The surface this binder covered was a mostly helical patch on the C-terminal domain of a Pseudomonas TetR/AcrR family transcriptional regulator, with nonpolar side chains in the middle and charged ones around the rim. The binder was a helical miniprotein of 71 residues. Nothing here was made or tested, so every structure and outcome is computed rather than measured.

Target sequence: AGCQQSFAPQALLEGVEGSVEDQLMAVGTSLLRTLLRPDVSSIEAMVMADKTSHNALSKRHYEAGAAHVIADIDALLRQLHAKALLNVPDPLQAARLFAALFKGSDLLMIARFDQARAEDEIESYCRSAVAMFIAAHGRSDHAG

Starting binder: GLEDMTVDELMKKAKEVYEKAKKIDPKDPKVIKIKKIIDYLEEGGLDERSASLNLTFVIELLEIFIKENSQ

This is the structural model for those sequences.
């Protein structure tokens, strides 16, 4: 595993601005759009099916992809927590849960037979997922 | 290594390794599927990090195929 600095630091969080909802929507829609791509999903399926490397390929795929996504989200959530914009006492675990809202979406299954439908539903799905996430972490210190 | 390559360099490498795999067995389902994946990646639409990641794994999957089939 070589240096991954040129791959990771600029991808998911680039250009993320605005309210808490805006920032989480940007991250979530970007992630889900990427995961819905047929090339991305096909590569993941082939990596996961590989038996010849005794899971080494799967480990490297996780480390180069999902682990960086989770780390980026972790960093964002730490910033939002420090600013009292969300209450996130365990940012790493919250980042894992946030990423799972998109990785666990049934839109990924729908895309296998109706890509256009899955793409059309991204924004609505992400808005709901983000709203749920904020509600779970939205107890700020200020009157609301 | 592959981690130092640009997206363009990775695409060129992926096509080179694909041609080796195709010579071994152009009808293998993995070889056919990987060609479609390369075509999608060439159309673009991914950020640089995601494109580099996916091309890297295309190359590695092709190299596994070649090794398994003992060129």
């Amino acid at each position: 595993a070589g240096c991954q600095q040129s791959f990771a630091p600029q991808a998911l969080l680039e250009g993320v601005e605005g309210s808490v909802e805006d920032q989480l929507m940007a991250v979530g829609t970007s992630l889900l759009r990427t995961l819905l791509r047929p090339d991305v999903s096909s590569i993941e399926a082939m990596v996961m099916a590989d038996k010849t490397s005794h899971n080494a390929l799967s480990k490297r795929h996780y480390e180069a992809g999902a682990a960086h996504v989770i780390a980026d989200i972790d960093a964002l959530l730490r910033q939002l927590h420090a600013k009292a914009l969300l209450n996130v006492p365990d940012p790493l675990q919250a980042a894992r849960l946030f990423a799972a809202l998109f990785k666990g979406s049934d839109l990924l299954m729908i895309a296998r037979f109706d890509q256009a439908r899955a793409e059309d539903e991204i924004e609505s799905y992400c808005r709901s997922a983000v709203a749920m996430f904020i509600a779970a972490h939205g107890r700020s210190d200020h009157a609301g | 290594g592959l981690e130092d390559m640009t997206v363009d360099e990775l695409m060129k490498k992926a096509k080179e390794v694909y041609e080796k795999a195709k010579k071994i067995d152009p009808k293998d389902p993995k070889v056919i599927k990987i060609k479609k994946i390369i075509d999608y990646l060439e159309e673009g639409g991914l950020d640089e990090r995601s494109a580099s990641l996916n091309l890297t794994f295309v190359i590695e999957l092709l190299e596994i195929f070649i090794k398994e089939n003992s060129q």

The binder's second helix lay along the target's P38, D39, S42, I43 and M46, ending near R37. Its third helix crossed the target's I43, V47, L57, R60, H61 and A64. Each trial mutated the running best, initially this design.

## Trial 1: positions 44, 54 and 68

The mutations were G to A at position 44, N to L at position 54 and E to Q at position 68. Binder G44 had hydrogen-bonded through its backbone to target R37, N54 had rested against target I43, and E68 had touched target T52 near the like-charged D50.

The predicted verdict was strongly destabilizing for binding, so the starting design stayed. No reliable placement emerged, leaving no contacts to interpret and no way to single out one mutation.

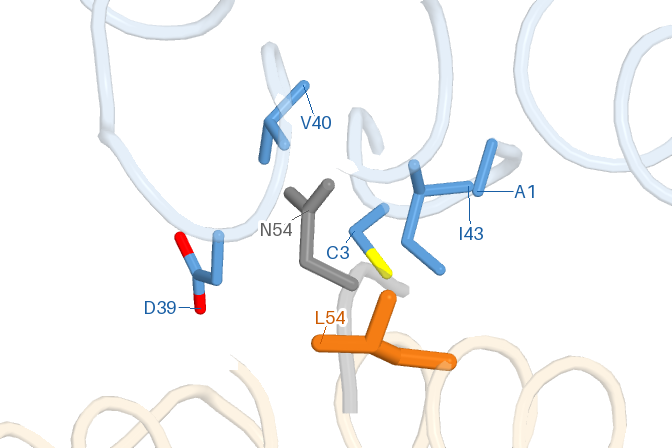
N to L at position 54 near target D39, V40 and I43, with the old side chain gray, the new one orange and target residues blue. The close-ups each come from a single predicted structure, whose polar contacts are dashed; the discussion ignores those that don't recur across predictions.

## Trial 2: positions 36, 51 and 58

This trial combined K to E at position 36, A to T at position 51 and V to A at position 58. Only binder V58, in the third helix, had consistently touched the target, at I43.

The variant was predicted to bind more tightly and became the running best. A58 only grazed target I43, while E36 and T51 found no lasting partners. The binder shifted, giving up G44's hydrogen bond to target R37. A smaller residue at 58 may have let the helices settle better, but the three mutations were not separated.

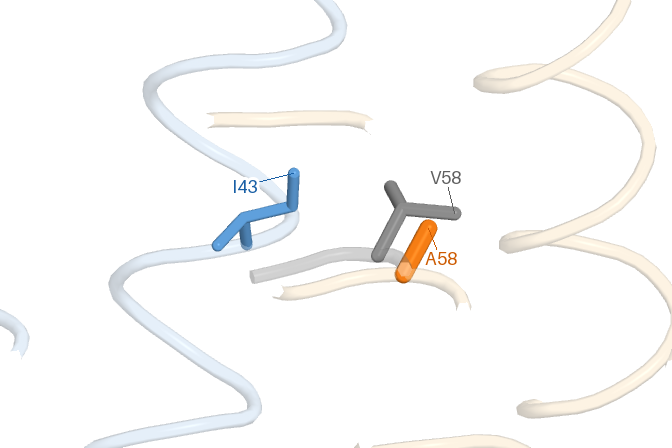
V to A at position 58 beside target I43.

## Trial 3: position 60

The mutation was E to K at position 60, in the third helix. Binder E60 had leaned on target L57 and formed a salt bridge with target R60.

With this lysine, the complex was expected to be much less stable, and it was dropped. The binder could not be placed with confidence. The likely reason was charge reversal, which replaced an attraction to the target's arginine with a repulsion.

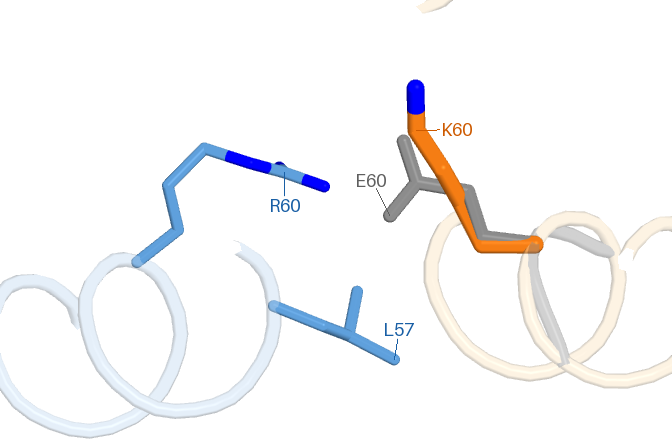
E to K at position 60, laid onto the earlier design's pose, with target L57 and R60.

## Trial 4: position 50

Next came S to T at position 50, early in the third helix. In the running best, binder S50 had hydrogen-bonded to target R37.

The mutation made the binder bind better in the prediction, and it was kept. T50 only brushed target T34 and V40, but binder G44 regained its bond to target R37 and binder L46 met target V40. Threonine's extra methyl group may have helped seat the neighboring loop.

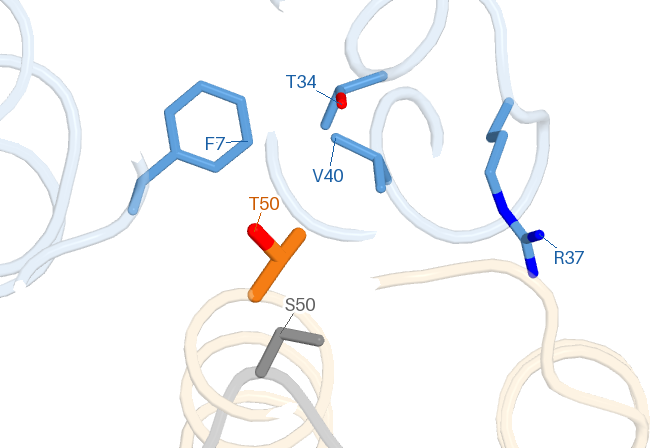
S to T at position 50 among target F7, T34, R37 and V40.

## Trial 5: positions 4, 7 and 48

The mutations were D to N at position 4, V to R at position 7 and E to D at position 48. Binder D4 and E48 sat in loops and V7 in the first helix, none in regular contact with the target.

One would expect this variant to bind more tightly, and it became the running best. N4 grazed target C3, and R7 stayed clear. D48 formed a salt bridge with target R37, which binder T50 now leaned against and T51 hydrogen-bonded. Binder R49 also bonded to the backbone of target A64, while G44's bond was lost and L46 drew back. The shorter acid plausibly organized this polar cluster, although it was never tried alone.

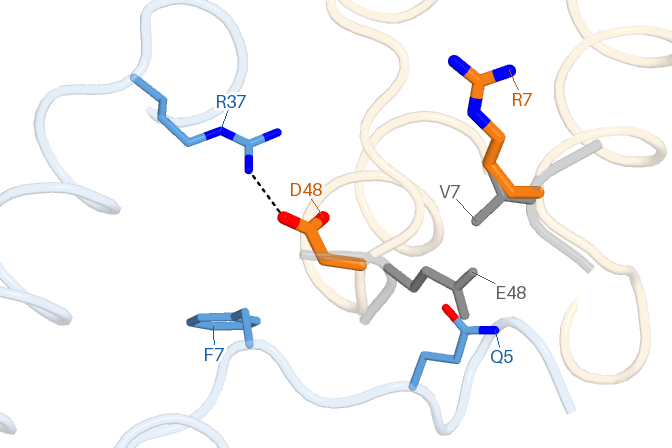
E to D at position 48 and V to R at position 7, with target Q5, F7 and R37.

## Trial 6: positions 41, 46 and 57

This trial made L to V at position 41, L to W at position 46 and F to W at position 57. Binder L41 had touched target D39, and L46 had skimmed target R37. Binder F57 had nestled among target I43, V47, L57, R60 and H61.

The computed verdict was heavily destabilizing, and the running best stood. V41 and W46 made no lasting contact, and W57 exchanged target V47 for A64. The binder moved, and its R49 and L53 both let go of target A64. Tryptophan may have been too bulky for the pocket, though the other mutations could also have contributed.

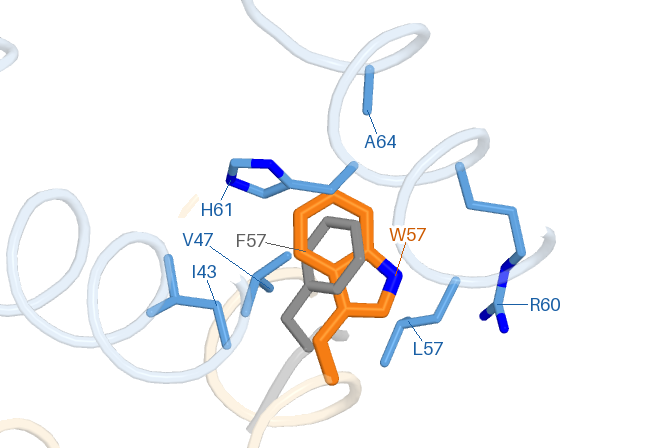
F to W at position 57 among target I43, V47, L57, R60, H61 and A64.

## Trial 7: position 33

The mutation was K to I at position 33, where the lysine on the binder's second helix had lain against target M46.

The binder was predicted to be far looser than the running best, which was retained. I33 touched target S42 and M46, but binder F57 lost target V47 and binder R49 lost target F7. Perhaps a branched side chain could not lie across the methionine as the long, flexible lysine had.

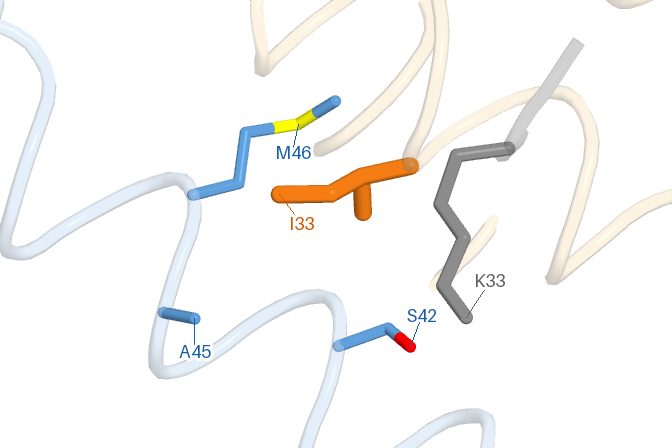
K to I at position 33 with target S42, A45 and M46.

## Trial 8: position 41

Here the mutation was L to F at position 41. This second-helix leucine had rested on target D39.

With phenylalanine, the modelled complex was about as stable as before, and the leucine stayed. F41 kept the same partner, while binder K33 took over from I37 in touching target S42. Extra nonpolar bulk probably had little to gain beside an aspartate.

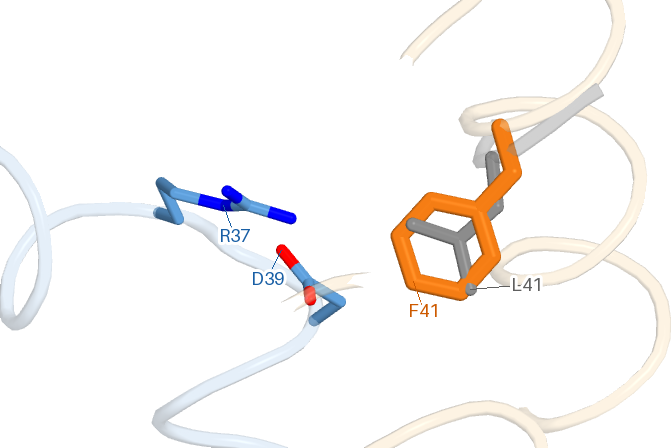
L to F at position 41 near target R37 and D39.

## Trial 9: position 52

The mutation was S to K at position 52, a third-helix site that had made no consistent contact with the target.

It made the binder bind worse in the prediction and was discarded. K52 found no partner either, and binder F57 slipped off target I43. That hinted at an indirect effect, but the contacts did not reveal its cause.

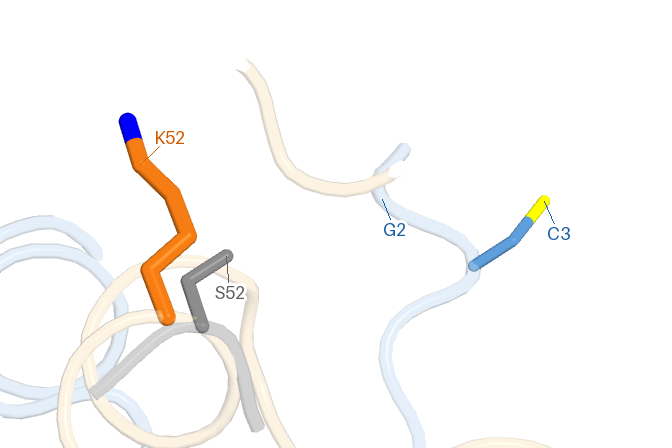
S to K at position 52 with target G2 and C3.

## Trial 10: position 5

Next was M to F at position 5, in the binder's N-terminal loop, where methionine had not engaged the target.

One would expect this variant to bind much more weakly, and it was not kept. F5 also stayed off the target, yet the binder shifted. Its L41 left target D39, and its R49 lost target F7 and the bond to A64. The ring may have disturbed the binder's own packing, which the interface contacts could not confirm.

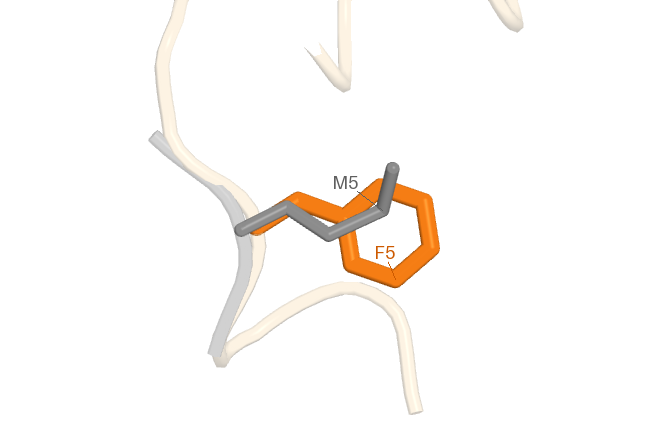
M to F at position 5, with the old binder laid onto the new pose and no target residue close enough to draw.

## Trial 11: position 33

This mutation was K to S at position 33, again replacing the lysine that had touched target M46.

The predicted verdict was sharply destabilizing, so lysine remained. S33 touched target S42 and M46, but the binder moved, separating its I37 from target I43, L41 from target D39 and R49 from target A64's backbone. Since both isoleucine and serine fared badly, lysine's reach or charge probably mattered.

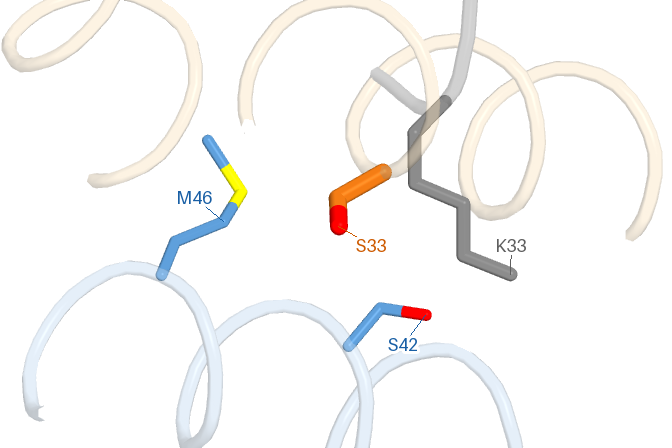
K to S at position 33 beside target S42 and M46.

## Trial 12: position 27

The mutation was K to N at position 27, in a binder loop away from the interface.

The variant was computed to be on par with the running best and was not adopted. N27 remained out of contact, and binder R49 parted from target F7 without evident cost. Either polar residue apparently suited this loop.

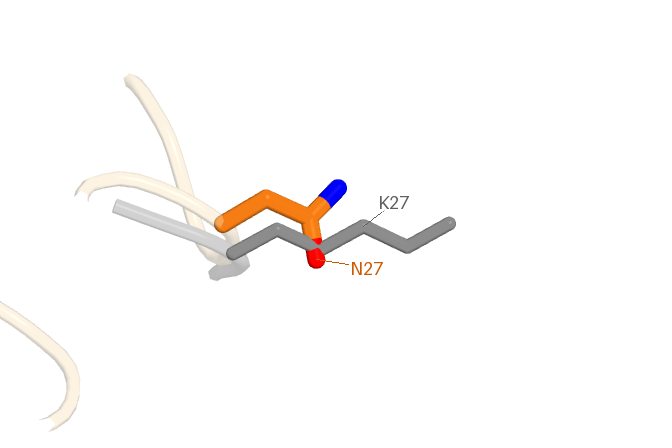
K to N at position 27, with no target residue close enough to draw.

## Trial 13: positions 49, 53 and 57

Three third-helix mutations came together: R to M at position 49, L to W at position 53 and F to T at position 57. Binder R49 had touched target S6, F7 and H68 and bonded to A64's backbone. Binder L53 had covered target A64, and F57 had filled its pocket.

With these mutations, the complex was expected to be far less stable, and the running best held. In a shifted pose, M49 reached only target Q5, W53 met target F7 and A64, and T57 retained only target I43. Losing the arginine's hydrogen bond and vacating the pocket were both plausible causes.

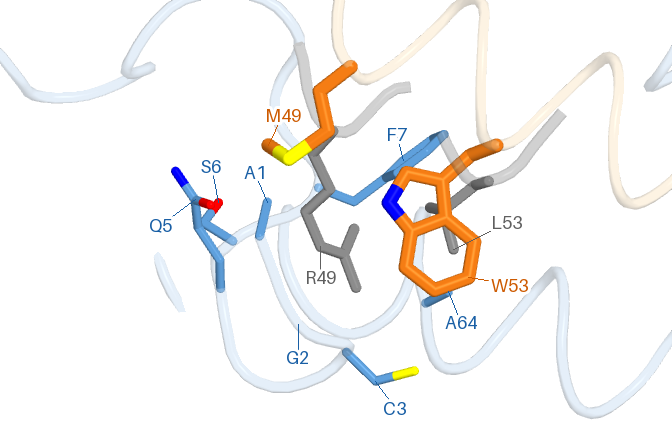
R to M at position 49 and L to W at position 53, with target Q5, S6, F7 and A64.

## Trial 14: position 57

This time the only mutation was F to L at position 57, replacing the ring set among target I43, V47, L57, R60 and H61.

It made the binder bind much worse in the prediction and was rejected. The new leucine reached target I43, L57 and H61 but missed V47 and R60. The binder shifted, and R49's bond to target A64 broke. Hydrophobicity alone seemed insufficient, and with the tryptophan and threonine variants in mind, the pocket appeared to suit phenylalanine's size and flat shape.

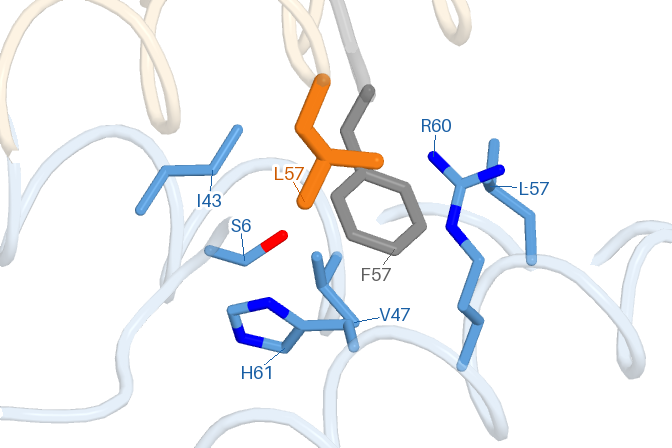
F to L at position 57 among target I43, V47, L57, R60 and H61.

## Trial 15: positions 3, 40 and 46

The mutations were E to D at position 3, Y to L at position 40 and L to F at position 46. Binder E3 and L46, both in loops, had grazed target C3 and R37 respectively. Binder Y40 had covered target P38 and D39.

One would expect far weaker binding from this variant, and it was set aside. D3 brushed target Q5 and S6, L40 kept the tyrosine's partners, and F46 leaned on target R37. Binder R49 again lost its bond to target A64. Removing the ring beside the proline or crowding target R37 may have hurt, but neither was isolated.

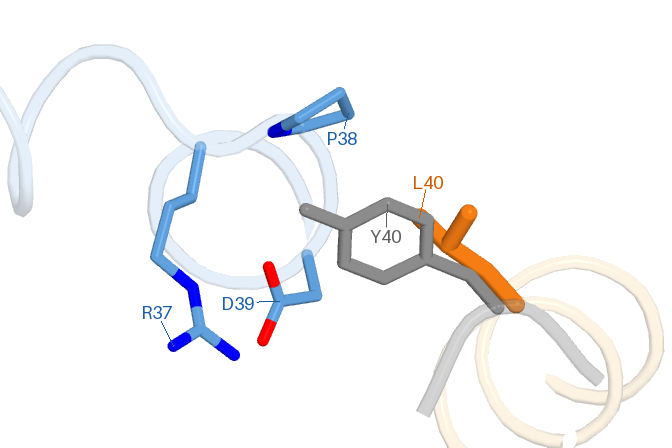
Y to L at position 40 with target R37, P38 and D39.

## Trial 16: position 47

The mutation was D to E at position 47, in the loop before the binder's third helix, where aspartate had no regular target partner.

The predicted verdict was neutral for binding, and aspartate stayed. E47 found no partner either, so lengthening the acid probably changed little.

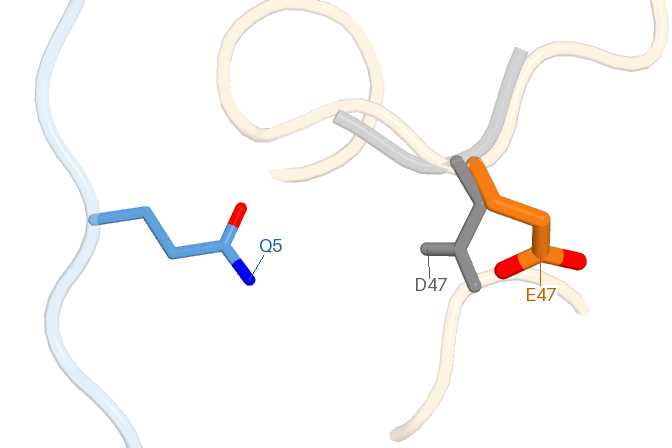
D to E at position 47 with target Q5.

## The resulting design

The overall best came from trial 5 and carried the mutations of trials 2, 4 and 5. It was predicted to bind far better than the start, with a confidently modelled interface.

Final binder: GLENMTRDELMKKAKEVYEKAKKIDPKDPKVIKIKEIIDYLEEGGLDDRTTSLNLTFAIELLEIFIKENSQ

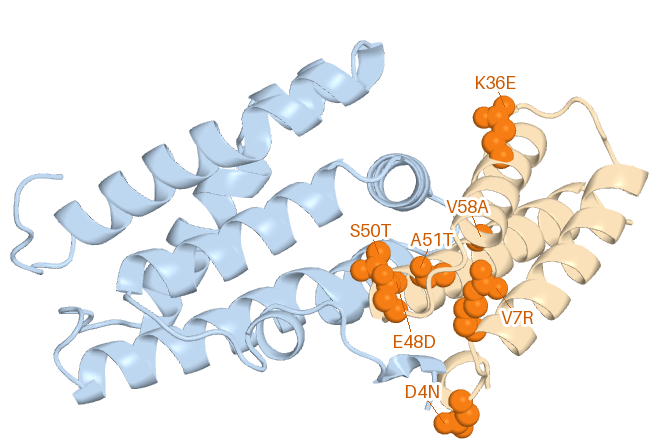
The whole final complex, with the target pale blue, the binder pale orange and side chains that differ from the start as orange spheres.

## What this target wants

The predictions favored phenylalanine at binder position 57 for the pocket around target I43, V47, L57, R60 and H61, glutamate at 60 opposite target R60, and lysine at 33 across target M46. Single mutations supported each choice. Binder I34, I37, Y40, L41, L53 and L61 supplied the surrounding packing, although most were never varied alone.

At the rim, the predictions favored polar partners: binder D48, T50 and T51 around target R37, N54 bonded to target D39, and R49 reaching target A64's backbone. Only T50 was isolated as an improvement, but R49's bond vanished in many of the poorest variants.

The predictions argued against a positive charge at binder position 60, a smaller residue at 57 and shorter side chains at 33. They also disfavored phenylalanine at 5 and lysine at 52, so even positions that did not touch the target were not always free to change.